The target is a bacterial EndoU nuclease domain-containing protein from Fusobacterium.

Target sequence: MTMPIEMQEHVFGEVKHLRNGTIKTTEEYAVSNQVKIRNITNIQYNNVFQAKVEIYDPVTNQYILKSNNNGLSTFFPVYWTRERILIEAESAFGNRVSHSNPNMLNKGFYEGKTKSGVKVDIGRKTLYPQERQ

Starting nanobody, numbered sequentially along the chain: QVQLVESGGGLVQPGGSLRLSCAASRSLSDFLLVGWYRQAPGKERESVASHMSEGKTFYADSVKGRFTISRDNAKNTVYLQMNSLKPEDTAVYYCTTIDRRTIRQSWGQGTQVTVSS

Predicted structure:
Amino acid sequence: MTMPIEMQEHVFGEVKHLRNGTIKTTEEYAVSNQVKIRNITNIQYNNVFQAKVEIYDPVTNQYILKSNNNGLSTFFPVYWTRERILIEAESAFGNRVSHSNPNMLNKGFYEGKTKSGVKVDIGRKTLYPQERQ
Amino acid sequence: QVQLVESGGGLVQPGGSLRLSCAASRSLSDFLLVGWYRQAPGKERESVASHMSEGKTFYADSVKGRFTISRDNAKNTVYLQMNSLKPEDTAVYYCTTIDRRTIRQSWGQGTQVTVSS
Repeated sequence: MTMPIEMQEHVFGEVKHLRNGTIKTTEEYAVSNQVKIRNITNIQYNNVFQAKVEIYDPVTNQYILKSNNNGLSTFFPVYWTRERILIEAESAFGNRVSHSNPNMLNKGFYEGKTKSGVKVDIGRKTLYPQERQ
Repeated sequence: QVQLVESGGGLVQPGGSLRLSCAASRSLSDFLLVGWYRQAPGKERESVASHMSEGKTFYADSVKGRFTISRDNAKNTVYLQMNSLKPEDTAVYYCTTIDRRTIRQSWGQGTQVTVSS
């Protein structure tokens, strides 16, 4: 089974303007032209890292702080290309298993490992590297 | 662009020490991360030690207590003090940076560290 298109789109982030004037950002798990990293807060031995991020909003022409998780995202290694991220994520998706953490399992999450060994969490529409590797 | 030039590698006996240096062509304040990476033959490359924003540091579990990262901002130089070296530390060691503005990662040429009797 191949990775859903929605899951691929979530990796690269976007900004949404809601009717009530609220601005909402999606999760961002890969470095892109739409991302500004304020600071790196953690890194793992395999270069998976956590950072405080702002996402470019084309409506306001400004970078805005990511709206969830206190502005933090966990990223695949900076030097992975978009193509490599998709190939590695697809491998993990195809070999996914039920999540070993009961709280995540109860939320319907799976876990997987990419070909290069990066551990990921896999939700209904999301796939992102685990903070701890 | 940044130029990164490593030095200080070599052959050393187990239990010995080495100090690696990395001279950057730009101010270290330009980077979200400066640090050291290593790759042994047949293995994946791994982060060894890094300085991140706001004084945060990272050390791989395998080197904690033995390796110390430091820097001299006036010389744009990052150091790795490696003590109590083990054969498992044998690798090519690379200086690395992540540019604050472009989010681009750069690497030096690498310096060989060999720990053997």

All structures and binding changes described here are computational predictions, not measurements.

## Step 1: I103V/R104K

In the binder's CDR3, I103 rests against target V31 and I37, while R104 has no lasting contact. The edited design is predicted to bind more tightly and becomes the incumbent. V103 keeps the same partners and K104 remains free, so the contacts do not explain the gain.

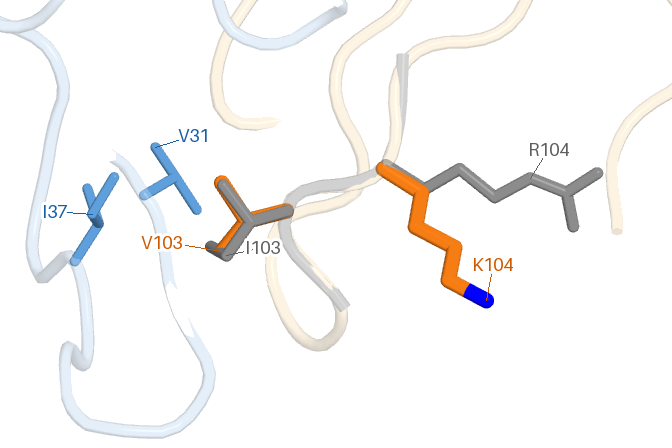
I103V/R104K near target V31 and I37, with old side chains gray, new ones orange and target residues blue. Only one of the repeated predictions is pictured each time, with dashes for its possible hydrogen bonds; the text follows the consensus of the predictions, so the two can differ.

## Step 2: S53Y/F58Y

Both edits fall in CDR2, where S53 meets target N39 and F58 lies along target I43, Q44 and Y45. The modelled interface deteriorates sharply, and the incumbent stays. No reliable pose emerges; either the bulk at 53 or the added hydroxyl at 58 may fit poorly.

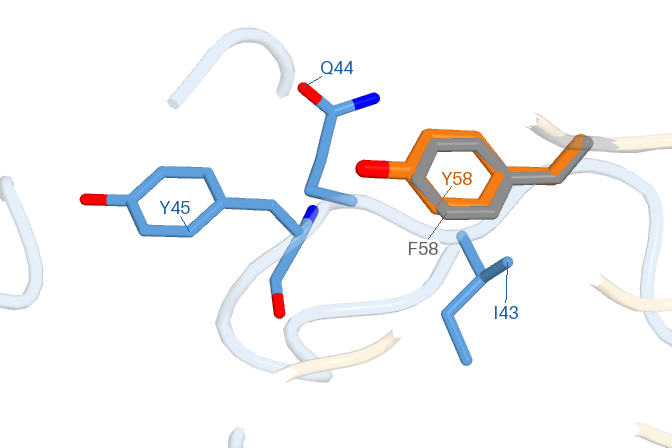
F58Y laid onto the incumbent's pose, beside target I43, Q44 and Y45.

## Step 3: L32Y/S50F

L32 in CDR1 contacts target I37 and I40, whereas S50 in CDR2 has no regular partner. Predicted to bind far more weakly, the variant is dropped. Its placement is uncertain, perhaps because the new rings need more room than the interface offers.

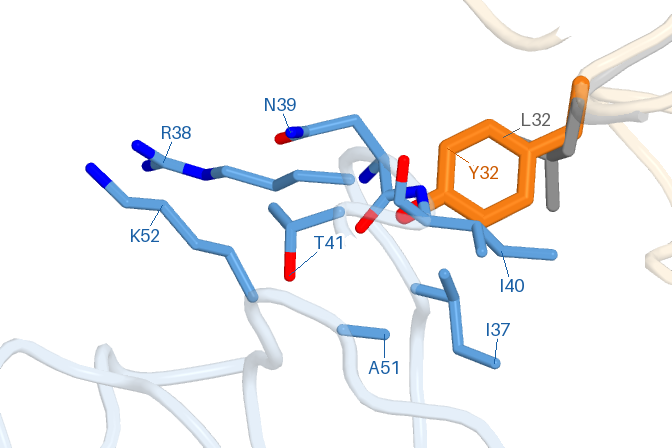
L32Y overlaid on the incumbent's pose, with target residues including I37 and I40.

## Step 4: E54D/K56N

In CDR2, E54 grazes target N39 and K56 leans on target T41. The variant is predicted to bind more weakly and is set aside. D54 lightly touches target N39, I40 and T41, and N56 hydrogen-bonds to the backbone of that threonine. This bond may not repay the lost packing of lysine's long chain.

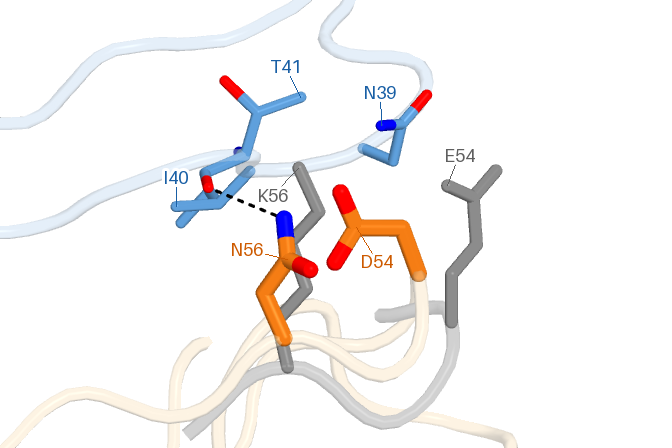
E54D/K56N beside target N39, I40 and T41.

## Step 5: K56L/F58Y

Leucine replaces the lysine against target T41, and the ring over target I43, Q44 and Y45 gains a hydroxyl. The modelled interface deteriorates greatly, so neither edit is kept. Without a dependable pose, the lost charge and the more polar ring are both plausible causes.

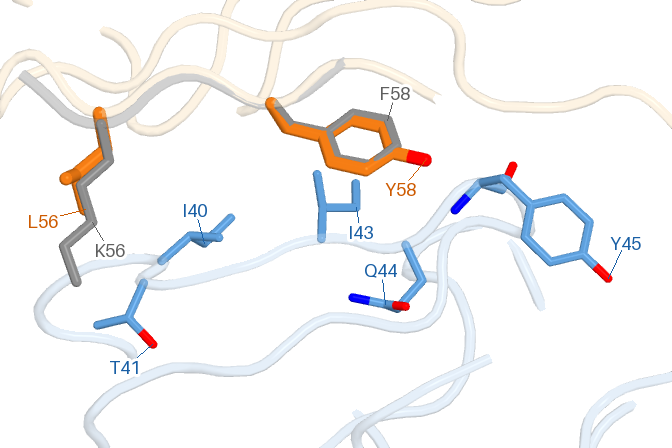
K56L/F58Y laid onto the incumbent's pose, near target T41, I43 and Y45.

## Step 6: L32M/I98Y

L32 sits against target I37 and I40, and I98 in CDR3 against target I40 and V78. This pair is predicted to bind much more weakly and is discarded. The variant cannot be placed with confidence. The target's aliphatic patch may prefer compact, branched partners to a flexible methionine or a large tyrosine.

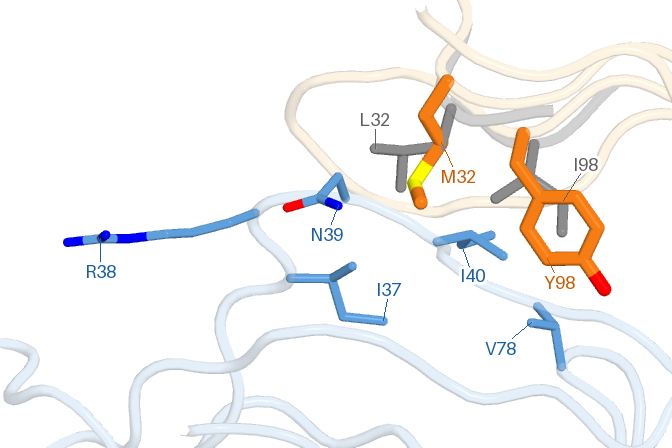
L32M/I98Y overlaid on the incumbent's pose, near target I37, I40 and V78.

## Step 7: L33F/S53R

L33 in CDR1 brushes target I40 and I43, and S53 touches target N39. With both enlarged, the modelled interface deteriorates severely, and the incumbent stands. The resulting pose is unreliable, so crowding along this target strand is only a possible explanation.

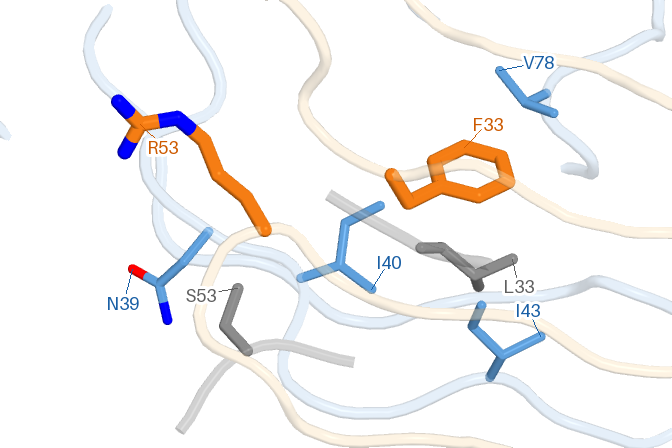
L33F/S53R with target N39, I40, I43 and V78.

## Step 8: L32F/F58W

Larger aromatic side chains replace L32, which meets target I37 and I40, and F58, which covers target I43 through Y45. The design is predicted to bind far more weakly and is not retained. It has no well-defined pose. Both positions stay hydrophobic, which suggests that shape matters at one or both.

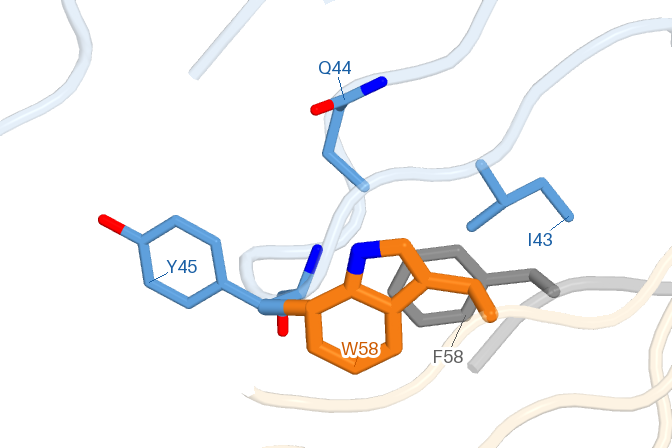
F58W beside target I43, Q44 and Y45.

## Step 9: F58Y/R100M

F58 contacts target I43, Q44 and Y45, while R100 in CDR3 skims target I37 and R38. The modelled interface deteriorates sharply, leaving the incumbent in place.

Y58 keeps target I43 and Q44 but loses Y45, and binder S47 also stops packing against that tyrosine. M100 grazes target I37, and binder Q105 gains contact with target V78. The added hydroxyl may disturb the fit around target Y45, although removing the charge at 100 could also contribute.

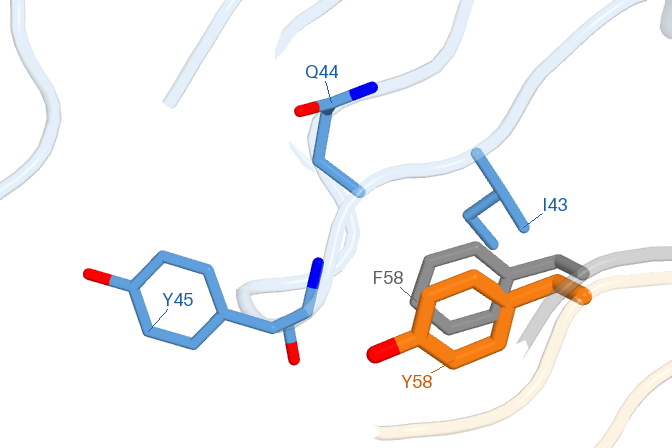
F58Y with target I43, Q44 and Y45.

## Step 10: M52L/K56R

In CDR2, M52 lies against target I40, N42 and I43, and K56 against target T41. The modelled interface improves, and this design becomes the incumbent, carrying I103V/R104K with it.

L52 contacts target N42 and I43, and R56 preserves the packing against target T41. Elsewhere, binder V103 exchanges target V31 for T26, and binder F58 loses target Y45, so that contact is evidently dispensable. Leucine may offer a less flexible hydrophobic fit while arginine retains length and charge, but neither edit can be credited alone.

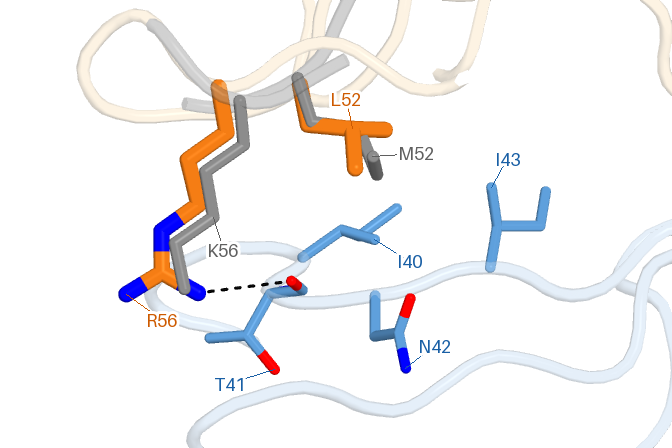
M52L/K56R beside target I40, T41, N42 and I43.

## Step 11: R56S/F58Y

R56 now rests on target T41, and F58 on target I43. The variant is predicted to bind much more weakly and is dropped. No trustworthy pose results. Serine may be too short to replace arginine's packing, but F58Y has accompanied a large loss with every partner edit, casting suspicion on its hydroxyl.

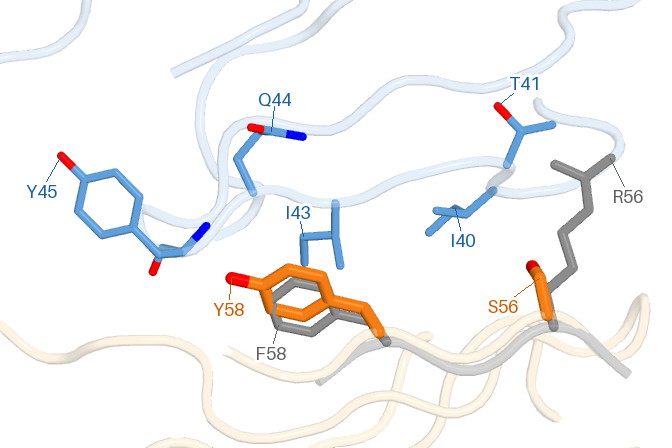
R56S/F58Y laid onto the incumbent's pose, near target T41, I43 and Y45.

## Step 12: I98W/K104F

Aromatic rings enter CDR3 at I98, which contacts target V78, and at K104, which only brushes it. The modelled interface deteriorates greatly, and the incumbent is unchanged. The new contacts are uncertain, though tryptophan, like tyrosine earlier, may be too bulky for position 98.

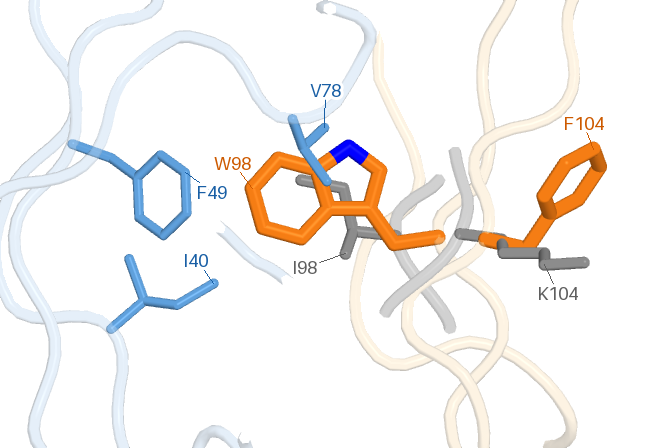
I98W/K104F with target I40, F49 and V78.

## Step 13: L52Q/R56H

L52 nestles against target N42 and I43, with R56 alongside target T41. Predicted to bind far more weakly, this design is set aside. Its pose is unresolved. Glutamine's amide may suit the target isoleucine poorly, and histidine lacks arginine's reach and dependable charge.

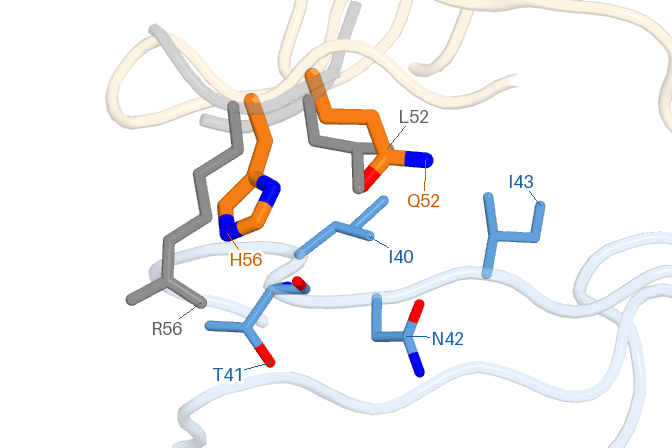
L52Q/R56H beside target I40, T41, N42 and I43.

## Step 14: L32F/R100S

L32 touches target I37 and I40, while R100 makes glancing contact with target I37 and R38. The modelled interface deteriorates severely, and both edits are discarded. No convincing pose is found. The recurrence of L32F suggests a poor fit for the ring, although a role for R100 cannot be excluded.

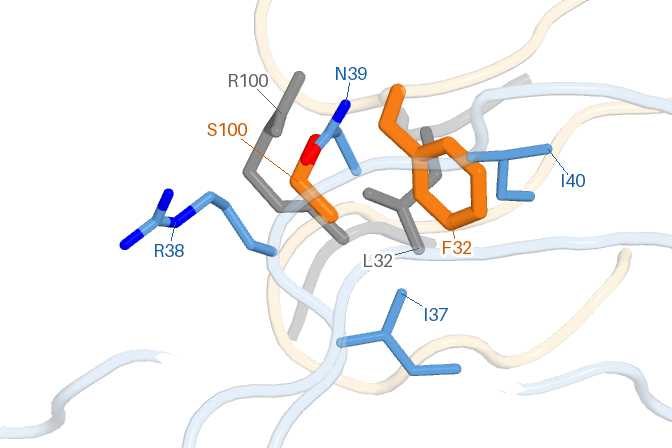
L32F/R100S overlaid on the incumbent's pose, along target I37 through I40.

## Step 15: L32Y/L33N

Of these neighbouring CDR1 leucines, L32 presses on target I37 and I40, and L33 lightly meets target I40 and I43. The variant is predicted to bind much more weakly, so the incumbent remains. Its placement is doubtful, possibly because polar groups are costly to bury against the target's isoleucines.

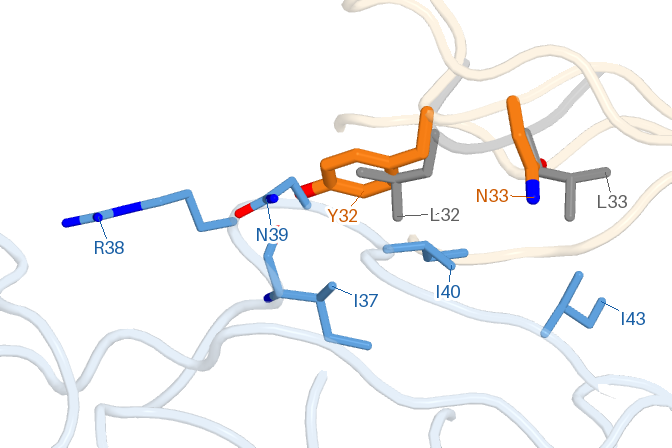
L32Y/L33N laid onto the incumbent's pose, near target I37, I40 and I43.

## Step 16: L52M/I98E

L52, against target N42 and I43, reverts to methionine, and I98, against target V78, becomes acidic. The modelled interface deteriorates sharply, and the pair is dropped. There is no reliable pose to inspect. Earlier incumbents tolerate methionine at 52, so a carboxylate facing the target's valine is the likelier cause.

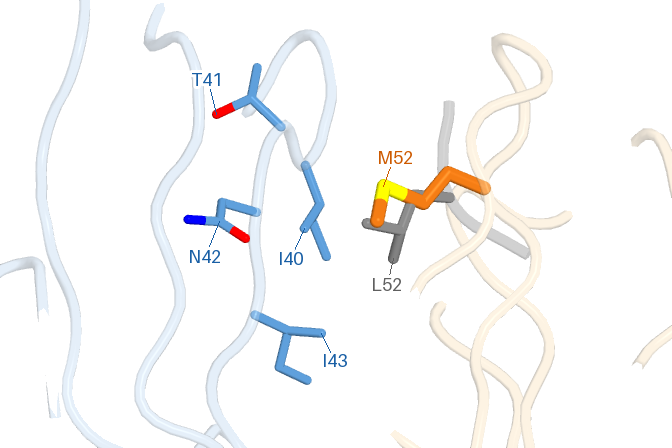
L52M overlaid on the incumbent's pose, along target I40 through I43.

## Step 17: L52N/S53T

L52 contacts target N42 and I43, while S53 touches target N39 and hydrogen-bonds to the backbone of target I40. The design is predicted to bind far more weakly and is not kept.

Binder N52, T53 and E54 all hydrogen-bond to target N39, and N52 takes over the bond to the target I40 backbone. Binder L33 gains packing against target I40, but V103 loses target T26 and W107 loses target Y79. The polar network probably fails to repay the cost of shedding water and giving up hydrophobic contact.

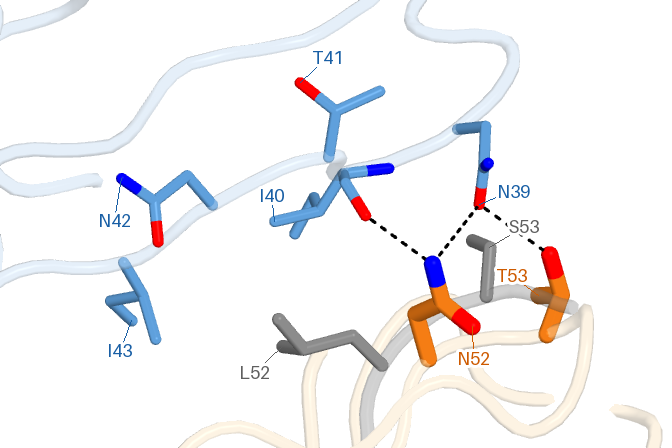
L52N/S53T along target N39 through I43.

## The resulting design

The best design overall is the incumbent from step 10, M52L/K56R/I103V/R104K. It is predicted to bind more tightly than the starting nanobody, and its interface is modelled with moderate confidence.

Final sequence: QVQLVESGGGLVQPGGSLRLSCAASRSLSDFLLVGWYRQAPGKERESVASHLSEGRTFYADSVKGRFTISRDNAKNTVYLQMNSLKPEDTAVYYCTTIDRRTVKQSWGQGTQVTVSS

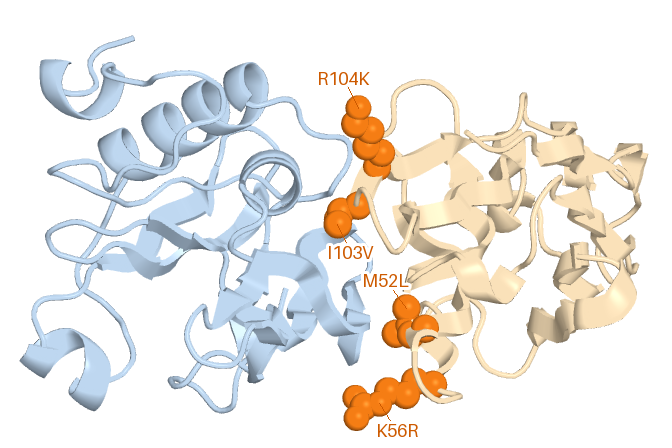
The whole final complex, with the target pale blue, the binder pale orange and side chains that differ from the start as orange spheres.

## What this target wants

The predictions favor compact aliphatic side chains on the binder: L32 against target I37 and I40, L52 against target N42 and I43, I98 against target V78, and V103 against target T26 and I37. In CDR2 they also favor phenylalanine at 58 over target I43, a small serine at 53 bonding to the target I40 backbone, and a long, basic residue at 56 beside target T41.

Unedited residues complete the modelled interface. Binder Y37 and the backbone of binder R45 hydrogen-bond to target N47, and binder S47 pairs backbones with target Y45. Binder E44 forms a salt bridge with target R84, while Q105 and W107 rest on target V78 and Y79, respectively.

Because every edit comes in a pair, preferences at single positions remain inferences. Taken together, the predictions argue against aromatic rings at binder positions 32 and 98, an acid at 98, amides at 52, larger residues at 53, shorter ones at 56, and tyrosine or tryptophan at 58. They favor conservative edits that preserve hydrophobic fit over added bulk or hydrogen bonds gained at the expense of packing.